Student: The target is an N-acetyltransferase from Microbacteriaceae, possibly a single domain of it: MSTMIRNEPGQNRYTIALDDQVAGFADYRLEGSRIVFTRTEVDPRRRKAGLAGALVEYALDDVRTSSALTVVPQCTFVAHFIDAHPDYQELVDRG

The starting binder is a nanobody, numbered sequentially along its chain: DVQLVESGGGVVQPGGSLRLSCVASGYTSSIFTIGWYRQAPGKEREKVAHIYNDGMIVYADSAKGRFTISRDESKNTVYLQMNSLRPEDTAAYYCRAFSFRDADYYWGQGTLVTVSS

Here is the predicted structure of the unmutated complex.
């Protein structure tokens, strides 16, 4: 099984693919120095919290390591994820 | 499923170094992320460092500049090199992996690190 999470900037989303089949995404909007996460969706047949959590964790880690952007968690899943993982609160506080 | 076995813990003086190892076995090809967490007595388990299957590495602020995570894929082993150890680094250190196949996390049994003079 080949698994990949990537930032797809042409579509303003992070995607998760299993064996080259898209299984979910985390949509965002860029606003100056802010990245606004607006929607998170995972294939209903794979709605275990683990896949959506792994996707969001990767996206937040990518923002942390590859940019100086401030995270705005408009998506309720991302907001709850940050509440449950306080280490990521610093990304909200960047600006 | 995935099994994780940690080793390399021990007692060390402040300023010292230790290298932790985590050997993964079972269905290791499904591992997306693998890394280290720690739990000091009476505290919540916290992330220390992890590495993604695409090579991206993440460190907690407390580990940056002192700890280095690395992977030897030929041995299915992940290492944590810990330098400049401090008493507040005293904890049980756990290896954790996320498996895409199982959509679930796996934990090792832990290895104890004690930093004391």

Every structure and every effect on binding discussed here is computed rather than measured.

If F32V+F100V were the only difference from the starting design, would binding remain the same?

Tutor: No, it is predicted to increase, and this variant becomes the template, the best design so far. In CDR1, Phe32 lies against target Ile5 and Tyr58, whereas Val32 meets Met4 and Ile5. In CDR3, Val100 keeps target Ile16 and Leu18, trading Thr3, Ile5 and Leu51 for Met4, while binder Arg101 settles against Leu18. Smaller hydrophobic side chains may fit this largely nonpolar patch more easily, though neither substitution can be credited alone.

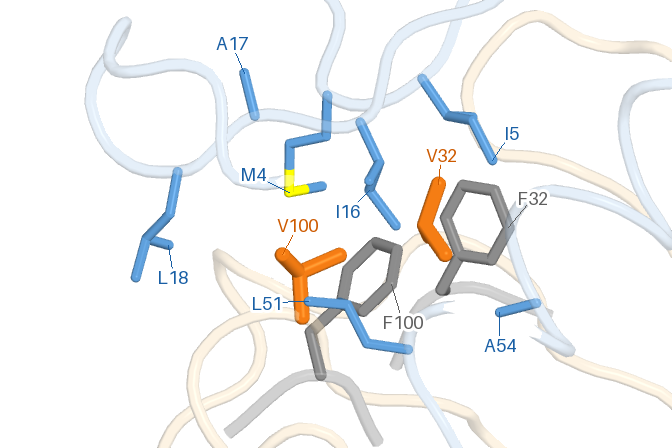
F32V and F100V near target Met4, Ile5, Ile16 and Leu18, with old side chains gray, new ones orange and target residues blue. In every panel, a dashed line is a polar contact in that particular model; a bond that most other predictions lack is treated as absent in the text.

Student: Is binding to the target worse or better with S99T?

Tutor: Worse, in the prediction, so Ser99 stays. Neither serine nor threonine makes a lasting target contact at this CDR3 position, so the contacts do not explain the loss.

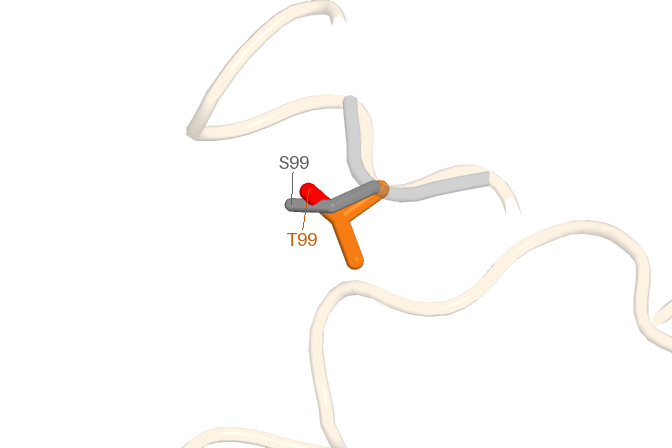
S99T, with no target residue close enough to be drawn.

Student: What does I31F+M56Y do to affinity for the target?

Tutor: It sharply reduces predicted affinity, and the template stands. In CDR1, Ile31 grazes target Met4, while Phe31 has no stable contact. In CDR2, Met56 rests on target Tyr58, Asp61 and Asp62. Tyr56 gives up Asp61 but hydrogen-bonds to Asp62, Thr65 and Ser66. Meanwhile binder Tyr52 stops packing on target Asp61, and binder Asp54 loses its hold on Tyr58. The larger ring may displace its neighbours, although Phe31 could contribute.

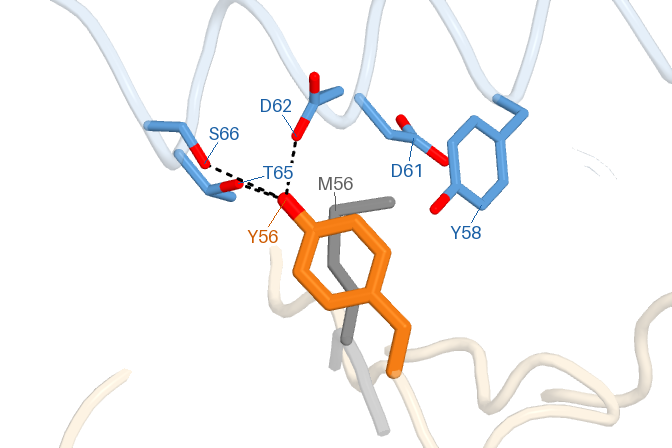
M56Y beside target Tyr58, Asp61, Asp62, Thr65 and Ser66.

Student: If T33V+V58Q were the only change to the template, would binding stay the same?

Tutor: No, it is expected to increase, and this becomes the template. CDR1 position 33 has no persistent contact before or after. In CDR2, Val58 meets only target Asp61, while Gln58 extends to Arg64 and Thr65 too. Binder framework residue Lys47 exchanges its salt bridge to target Glu57 for bridges to Asp61 and Asp87. A longer, neutral, polar side chain plausibly suits this charged stretch of helix, but an indirect effect of Val33 remains possible.

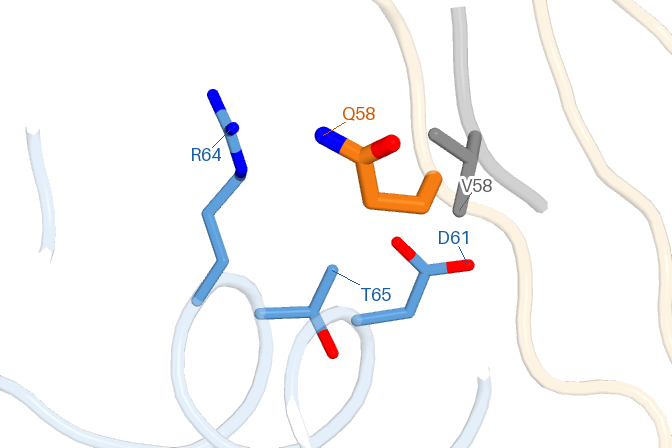
V58Q beside target Asp61, Arg64 and Thr65.

Student: Is binding worse or better with I34V?

Tutor: Neither; it is predicted to be about the same, and the template keeps Ile34. This CDR1 position has no regular target contact with either side chain. Binder Val32 loses target Met4, and binder Asp61 loses a salt bridge to target Arg64, apparently at little cost.

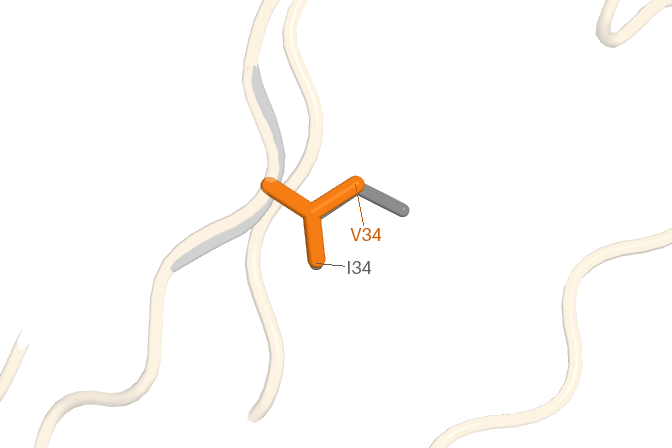
I34V, with no target residue near enough to show.

Student: What does Y52M do to affinity?

Tutor: It greatly reduces computed affinity, so Tyr52 stays. This CDR2 tyrosine packs against target Tyr58 and Asp61 and hydrogen-bonds to Asp61. With methionine, the binder cannot be placed reliably on the target. Methionine has neither the flat ring nor the hydroxyl, which suggests that one or both anchor the interface.

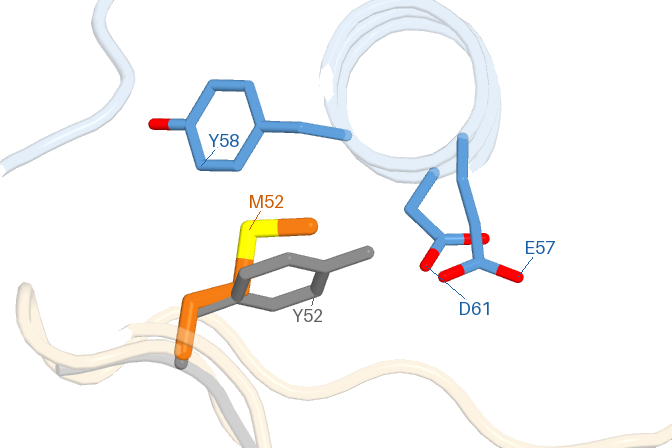
Y52M overlaid on the template's pose, with target Glu57, Tyr58 and Asp61.

Student: With D54N as the only difference, would binding remain the same?

Tutor: No, it is predicted to decrease, and Asp54 is retained. In CDR2, Asp54 both hydrogen-bonds to target Tyr58 and packs against it. Asn54 keeps only the hydrogen bond, and binder Val32 slips off target Thr3. A charged carboxylate may be a better partner for the tyrosine hydroxyl than a neutral amide.

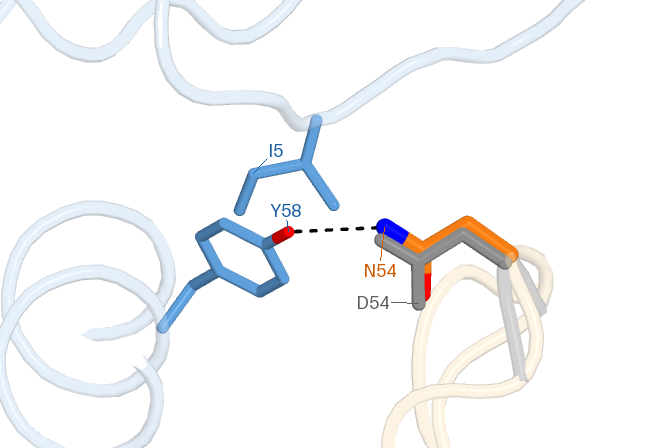
D54N beside target Ile5 and Tyr58.

Student: Does S30Q+M56N make binding worse or better?

Tutor: Worse, as modelled, so the template is unchanged. In CDR1, Ser30 only brushes target Thr3 and Leu18, while Gln30 hydrogen-bonds to Thr3. Asn56 hydrogen-bonds to target Thr65 but loses methionine's packing on Tyr58, Asp61 and Asp62. Binder Gln58 gains hydrogen bonds, while binder Asn53 loses its bond to the Thr3 backbone and Lys47 its bridge to target Asp61. The new polar contacts seem not to repay these losses, though the two substitutions cannot be separated.

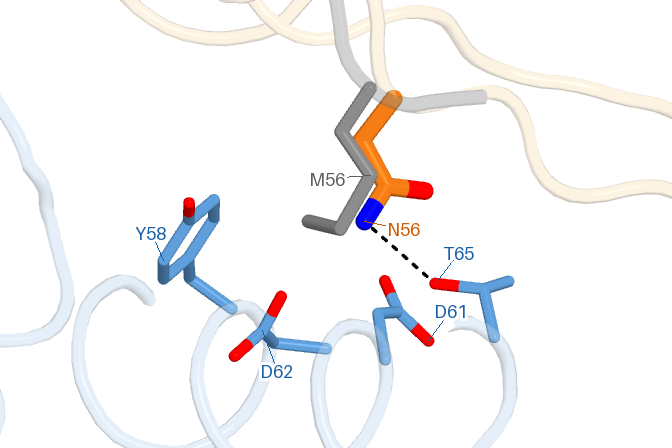
M56N beside target Tyr58, Asp61, Asp62 and Thr65.

Student: How does N53F+M56W affect affinity?

Tutor: It lowers predicted affinity severely, and neither is kept. In CDR2, Phe53 replaces asparagine's hydrogen bond to the target Thr3 backbone with packing on Thr3, Met4 and Ile5. Trp56 keeps methionine's partners and adds Thr65. However, binder Asp54 loses its hydrogen bond to target Tyr58, and binder Lys47 switches from target Asp61 and Asp87 back to Glu57. The added bulk may shift CDR2 out of its preferred seat.

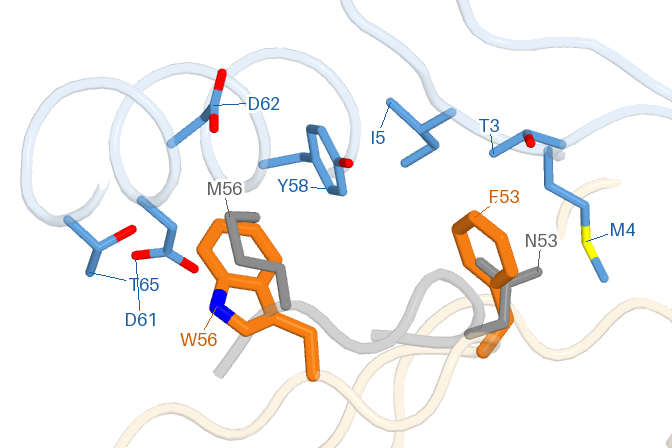
N53F and M56W with target Thr3, Met4, Ile5, Tyr58, Asp61, Asp62 and Thr65.

Student: If only A103Y were changed, would binding stay the same?

Tutor: No, it is expected to decrease, so Ala103 remains. This CDR3 alanine sits against target Lys48 and Leu51. Tyrosine keeps Leu51 but leaves Lys48 to pack on Arg46 and hydrogen-bond to it. The contacts give no clear reason for the loss; perhaps a small side chain fits better beside this target loop.

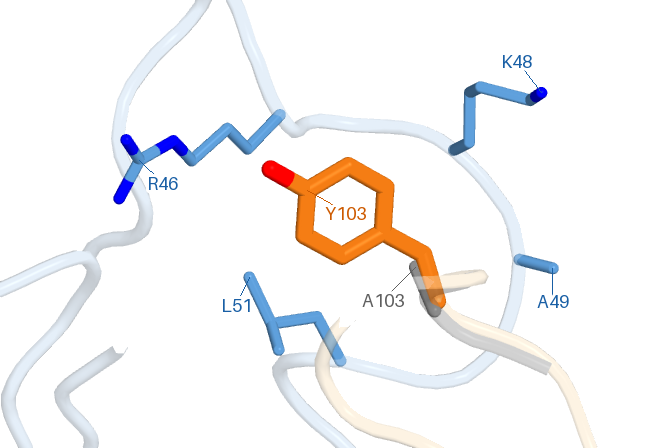
A103Y near target Arg46, Lys48, Ala49 and Leu51.

Student: Is binding worse or better with Y52H+Y105K?

Tutor: Far worse, by prediction, and the template holds. Binder Tyr52 grips target Tyr58 and Asp61, while Tyr105 in CDR3 lightly touches target Gly53, Ala54 and Glu57. The variant has no dependable docked position. Histidine's shorter ring may fail to reproduce the hydrogen bond to Asp61, in keeping with Y52M, but Lys105 could also be responsible.

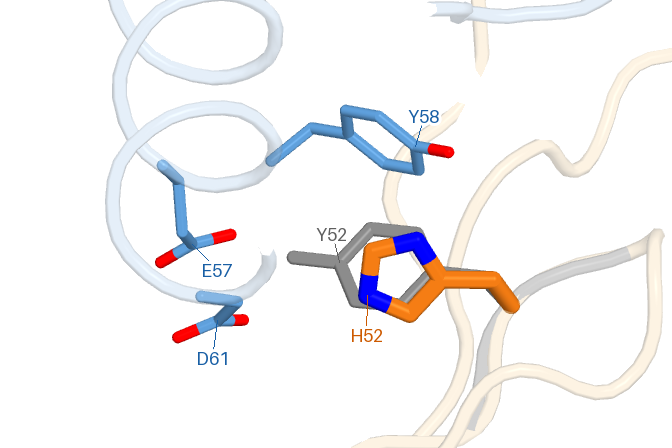
Y52H overlaid on the template's pose, with target Glu57, Tyr58 and Asp61.

Student: What does M56K do to affinity?

Tutor: It reduces modelled affinity steeply, so Met56 stays. Lysine still lies on target Tyr58 and Asp62, and even forms a salt bridge with Asp62, but it stops packing on Asp61. Binder His50 also loses its hydrogen bond to target Asp61, and binder Gln58 leaves Thr65. Despite the nearby acids, this position appears to favor methionine's flexible, uncharged chain, which also fits the tyrosine, asparagine and tryptophan variants.

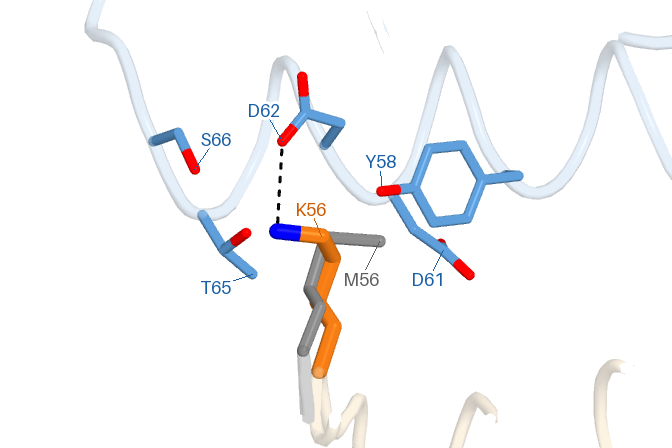
M56K beside target Tyr58, Asp61, Asp62, Thr65 and Ser66.

Student: Would binding remain the same with S30P alone?

Tutor: No, it is predicted to decrease, and Ser30 is kept. Serine skims target Thr3 and Leu18, and proline skims Met1 and Thr3. Such faint contacts explain little, though proline's rigid backbone might constrain CDR1 unfavorably.

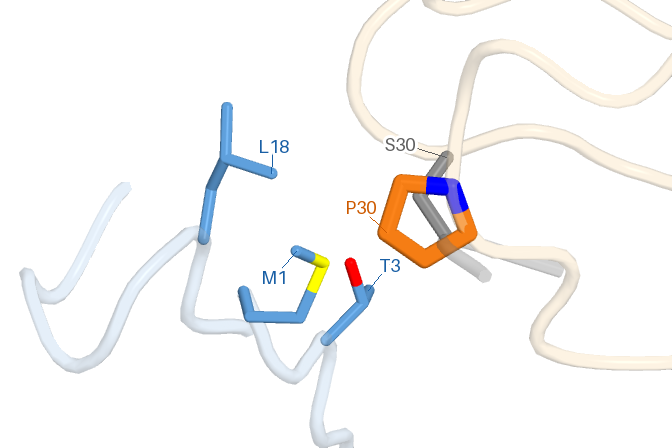
S30P near target Met1, Thr3 and Leu18.

Student: Is binding worse or better with F98G?

Tutor: Better, in the prediction, and this becomes the template. In CDR3, Phe98 packs against target Gly50, Leu51 and Ala54, while glycine makes no sustained contact. The gains lie elsewhere: binder Val100 reaches target Leu51, Tyr105 hydrogen-bonds to target Glu57, and Tyr52 bonds to that residue's backbone. A few contacts lapse, including binder Gln58 with target Thr65. Removing the ring, or freeing the backbone, may let the binder settle better against the helix.

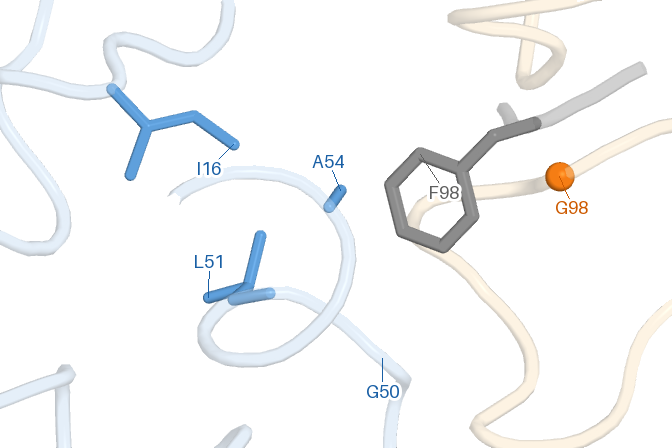
F98G near target Ile16, Gly50, Leu51 and Ala54.

Student: What does S29E do to affinity?

Tutor: It leaves predicted affinity essentially alone, so the template keeps Ser29. Either side chain at this CDR1 position only grazes target Met1, which may be why the added charge matters little. Elsewhere, binder Lys47 swaps its salt bridge with target Asp87 for a backbone hydrogen bond, and binder Asp61 pairs with target Arg64 again.

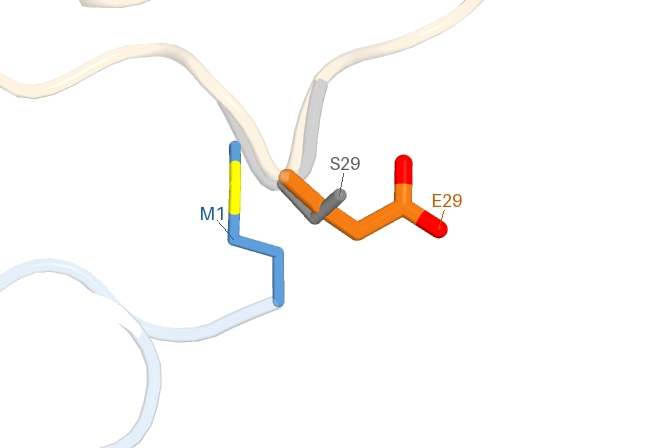
S29E beside target Met1.

Student: If M56L+Q58K were the only difference from the template, would binding be unchanged?

Tutor: No, it is expected to fall a long way, and both are dropped. Binder Met56 covers target Tyr58, Asp61 and Asp62, and binder Gln58 rests on Asp61 and Arg64. The variant yields no trustworthy complex, so its contacts are unknown. Branched leucine may fit poorly where methionine lies, and lysine may be repelled by target Arg64.

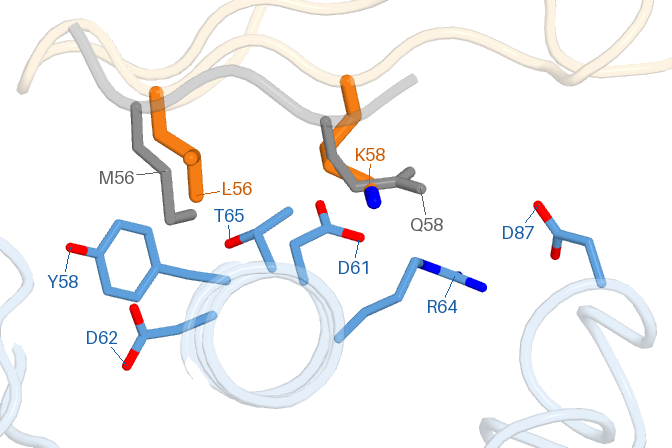
M56L and Q58K overlaid on the template's pose, with target Tyr58, Asp61, Asp62, Arg64 and Thr65.

Student: Does Y52I+V100M leave binding worse or better?

Tutor: Much worse, as computed, so the template stands. Binder Tyr52 engages target Glu57, Tyr58 and Asp61, while Val100 sits on Leu18 and Leu51. The variant's placement is too uncertain to show new contacts. Losing the tyrosine is the likelier cause, given Y52M, and the effect of Met100 itself is unknown.

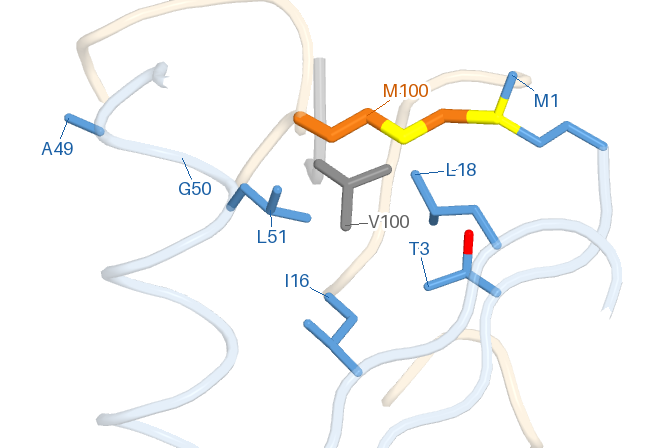
V100M overlaid on the template's pose, near target Ile16, Leu18 and Leu51.

Student: What does N53W+R101K do to affinity?

Tutor: It reduces predicted affinity, and neither is adopted. Trp53 packs on target Thr3 but lacks asparagine's hydrogen bond to its backbone. In CDR3, Lys101 rests on target Met1 just as arginine does. Binder Tyr105 loses its hydrogen bond to target Glu57, and binder Lys47 its salt bridge to Asp87. As with Phe53, a ring seems a poor exchange for the backbone bond, although neither ring is tested alone.

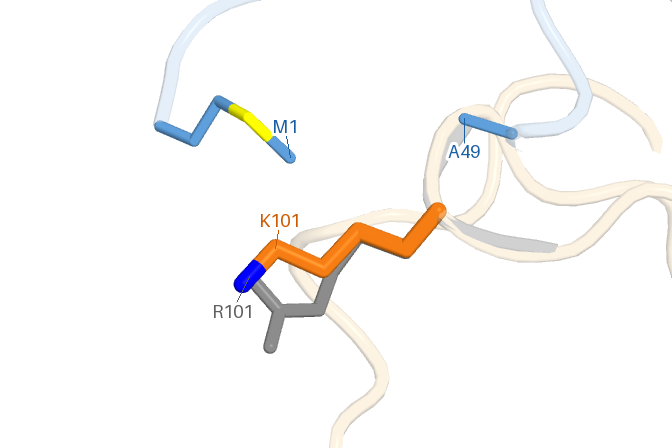
R101K near target Met1 and Ala49.

Student: Which design comes out best overall?

Tutor: The template carrying F32V+T33V+V58Q+F98G+F100V. It is predicted to bind far better than the starting design, with a confidently modelled interface. Its sequence is: DVQLVESGGGVVQPGGSLRLSCVASGYTSSIVVIGWYRQAPGKEREKVAHIYNDGMIQYADSAKGRFTISRDESKNTVYLQMNSLRPEDTAAYYCRAGSVRDADYYWGQGTLVTVSS

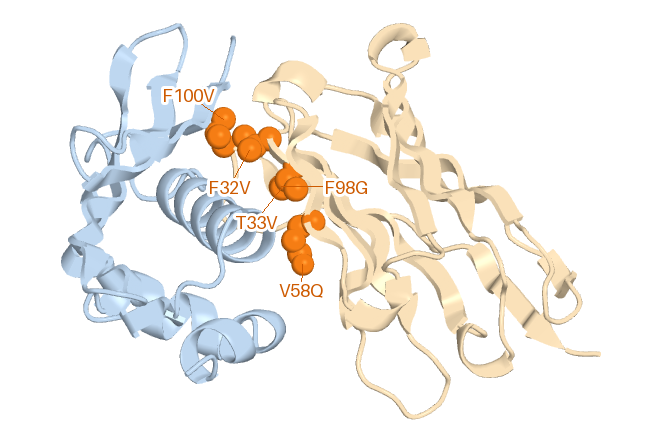
The whole final complex, with the target pale blue, the binder pale orange and side chains that differ from the start as orange spheres.

Student: So what does this target want from a binder?

Tutor: The predictions favor a close fit to the target helix bearing Glu57, Tyr58, Asp61 and Asp62. On the binder, that means tyrosine at 52 for packing and hydrogen bonding, aspartate at 54 for target Tyr58, and flexible, uncharged methionine at 56. Asn53 bonds to the target Thr3 backbone, and neutral, polar Gln58 reaches target Arg64. Binder Lys47, His50, Arg96 and Tyr105 supply salt bridges or hydrogen bonds to target Glu57, Asp61 and Asp87.

Around target Thr3, Leu18 and Leu51, the predictions favor small binder side chains: valines at 32 and 100, glycine at 98 and alanine at 103. They disfavor replacing Tyr52, putting positive charge at 56 or proline at 30, and probably adding large rings at 53 or 56. A new hydrogen bond or salt bridge often comes with weaker predicted binding when the surrounding contacts suffer.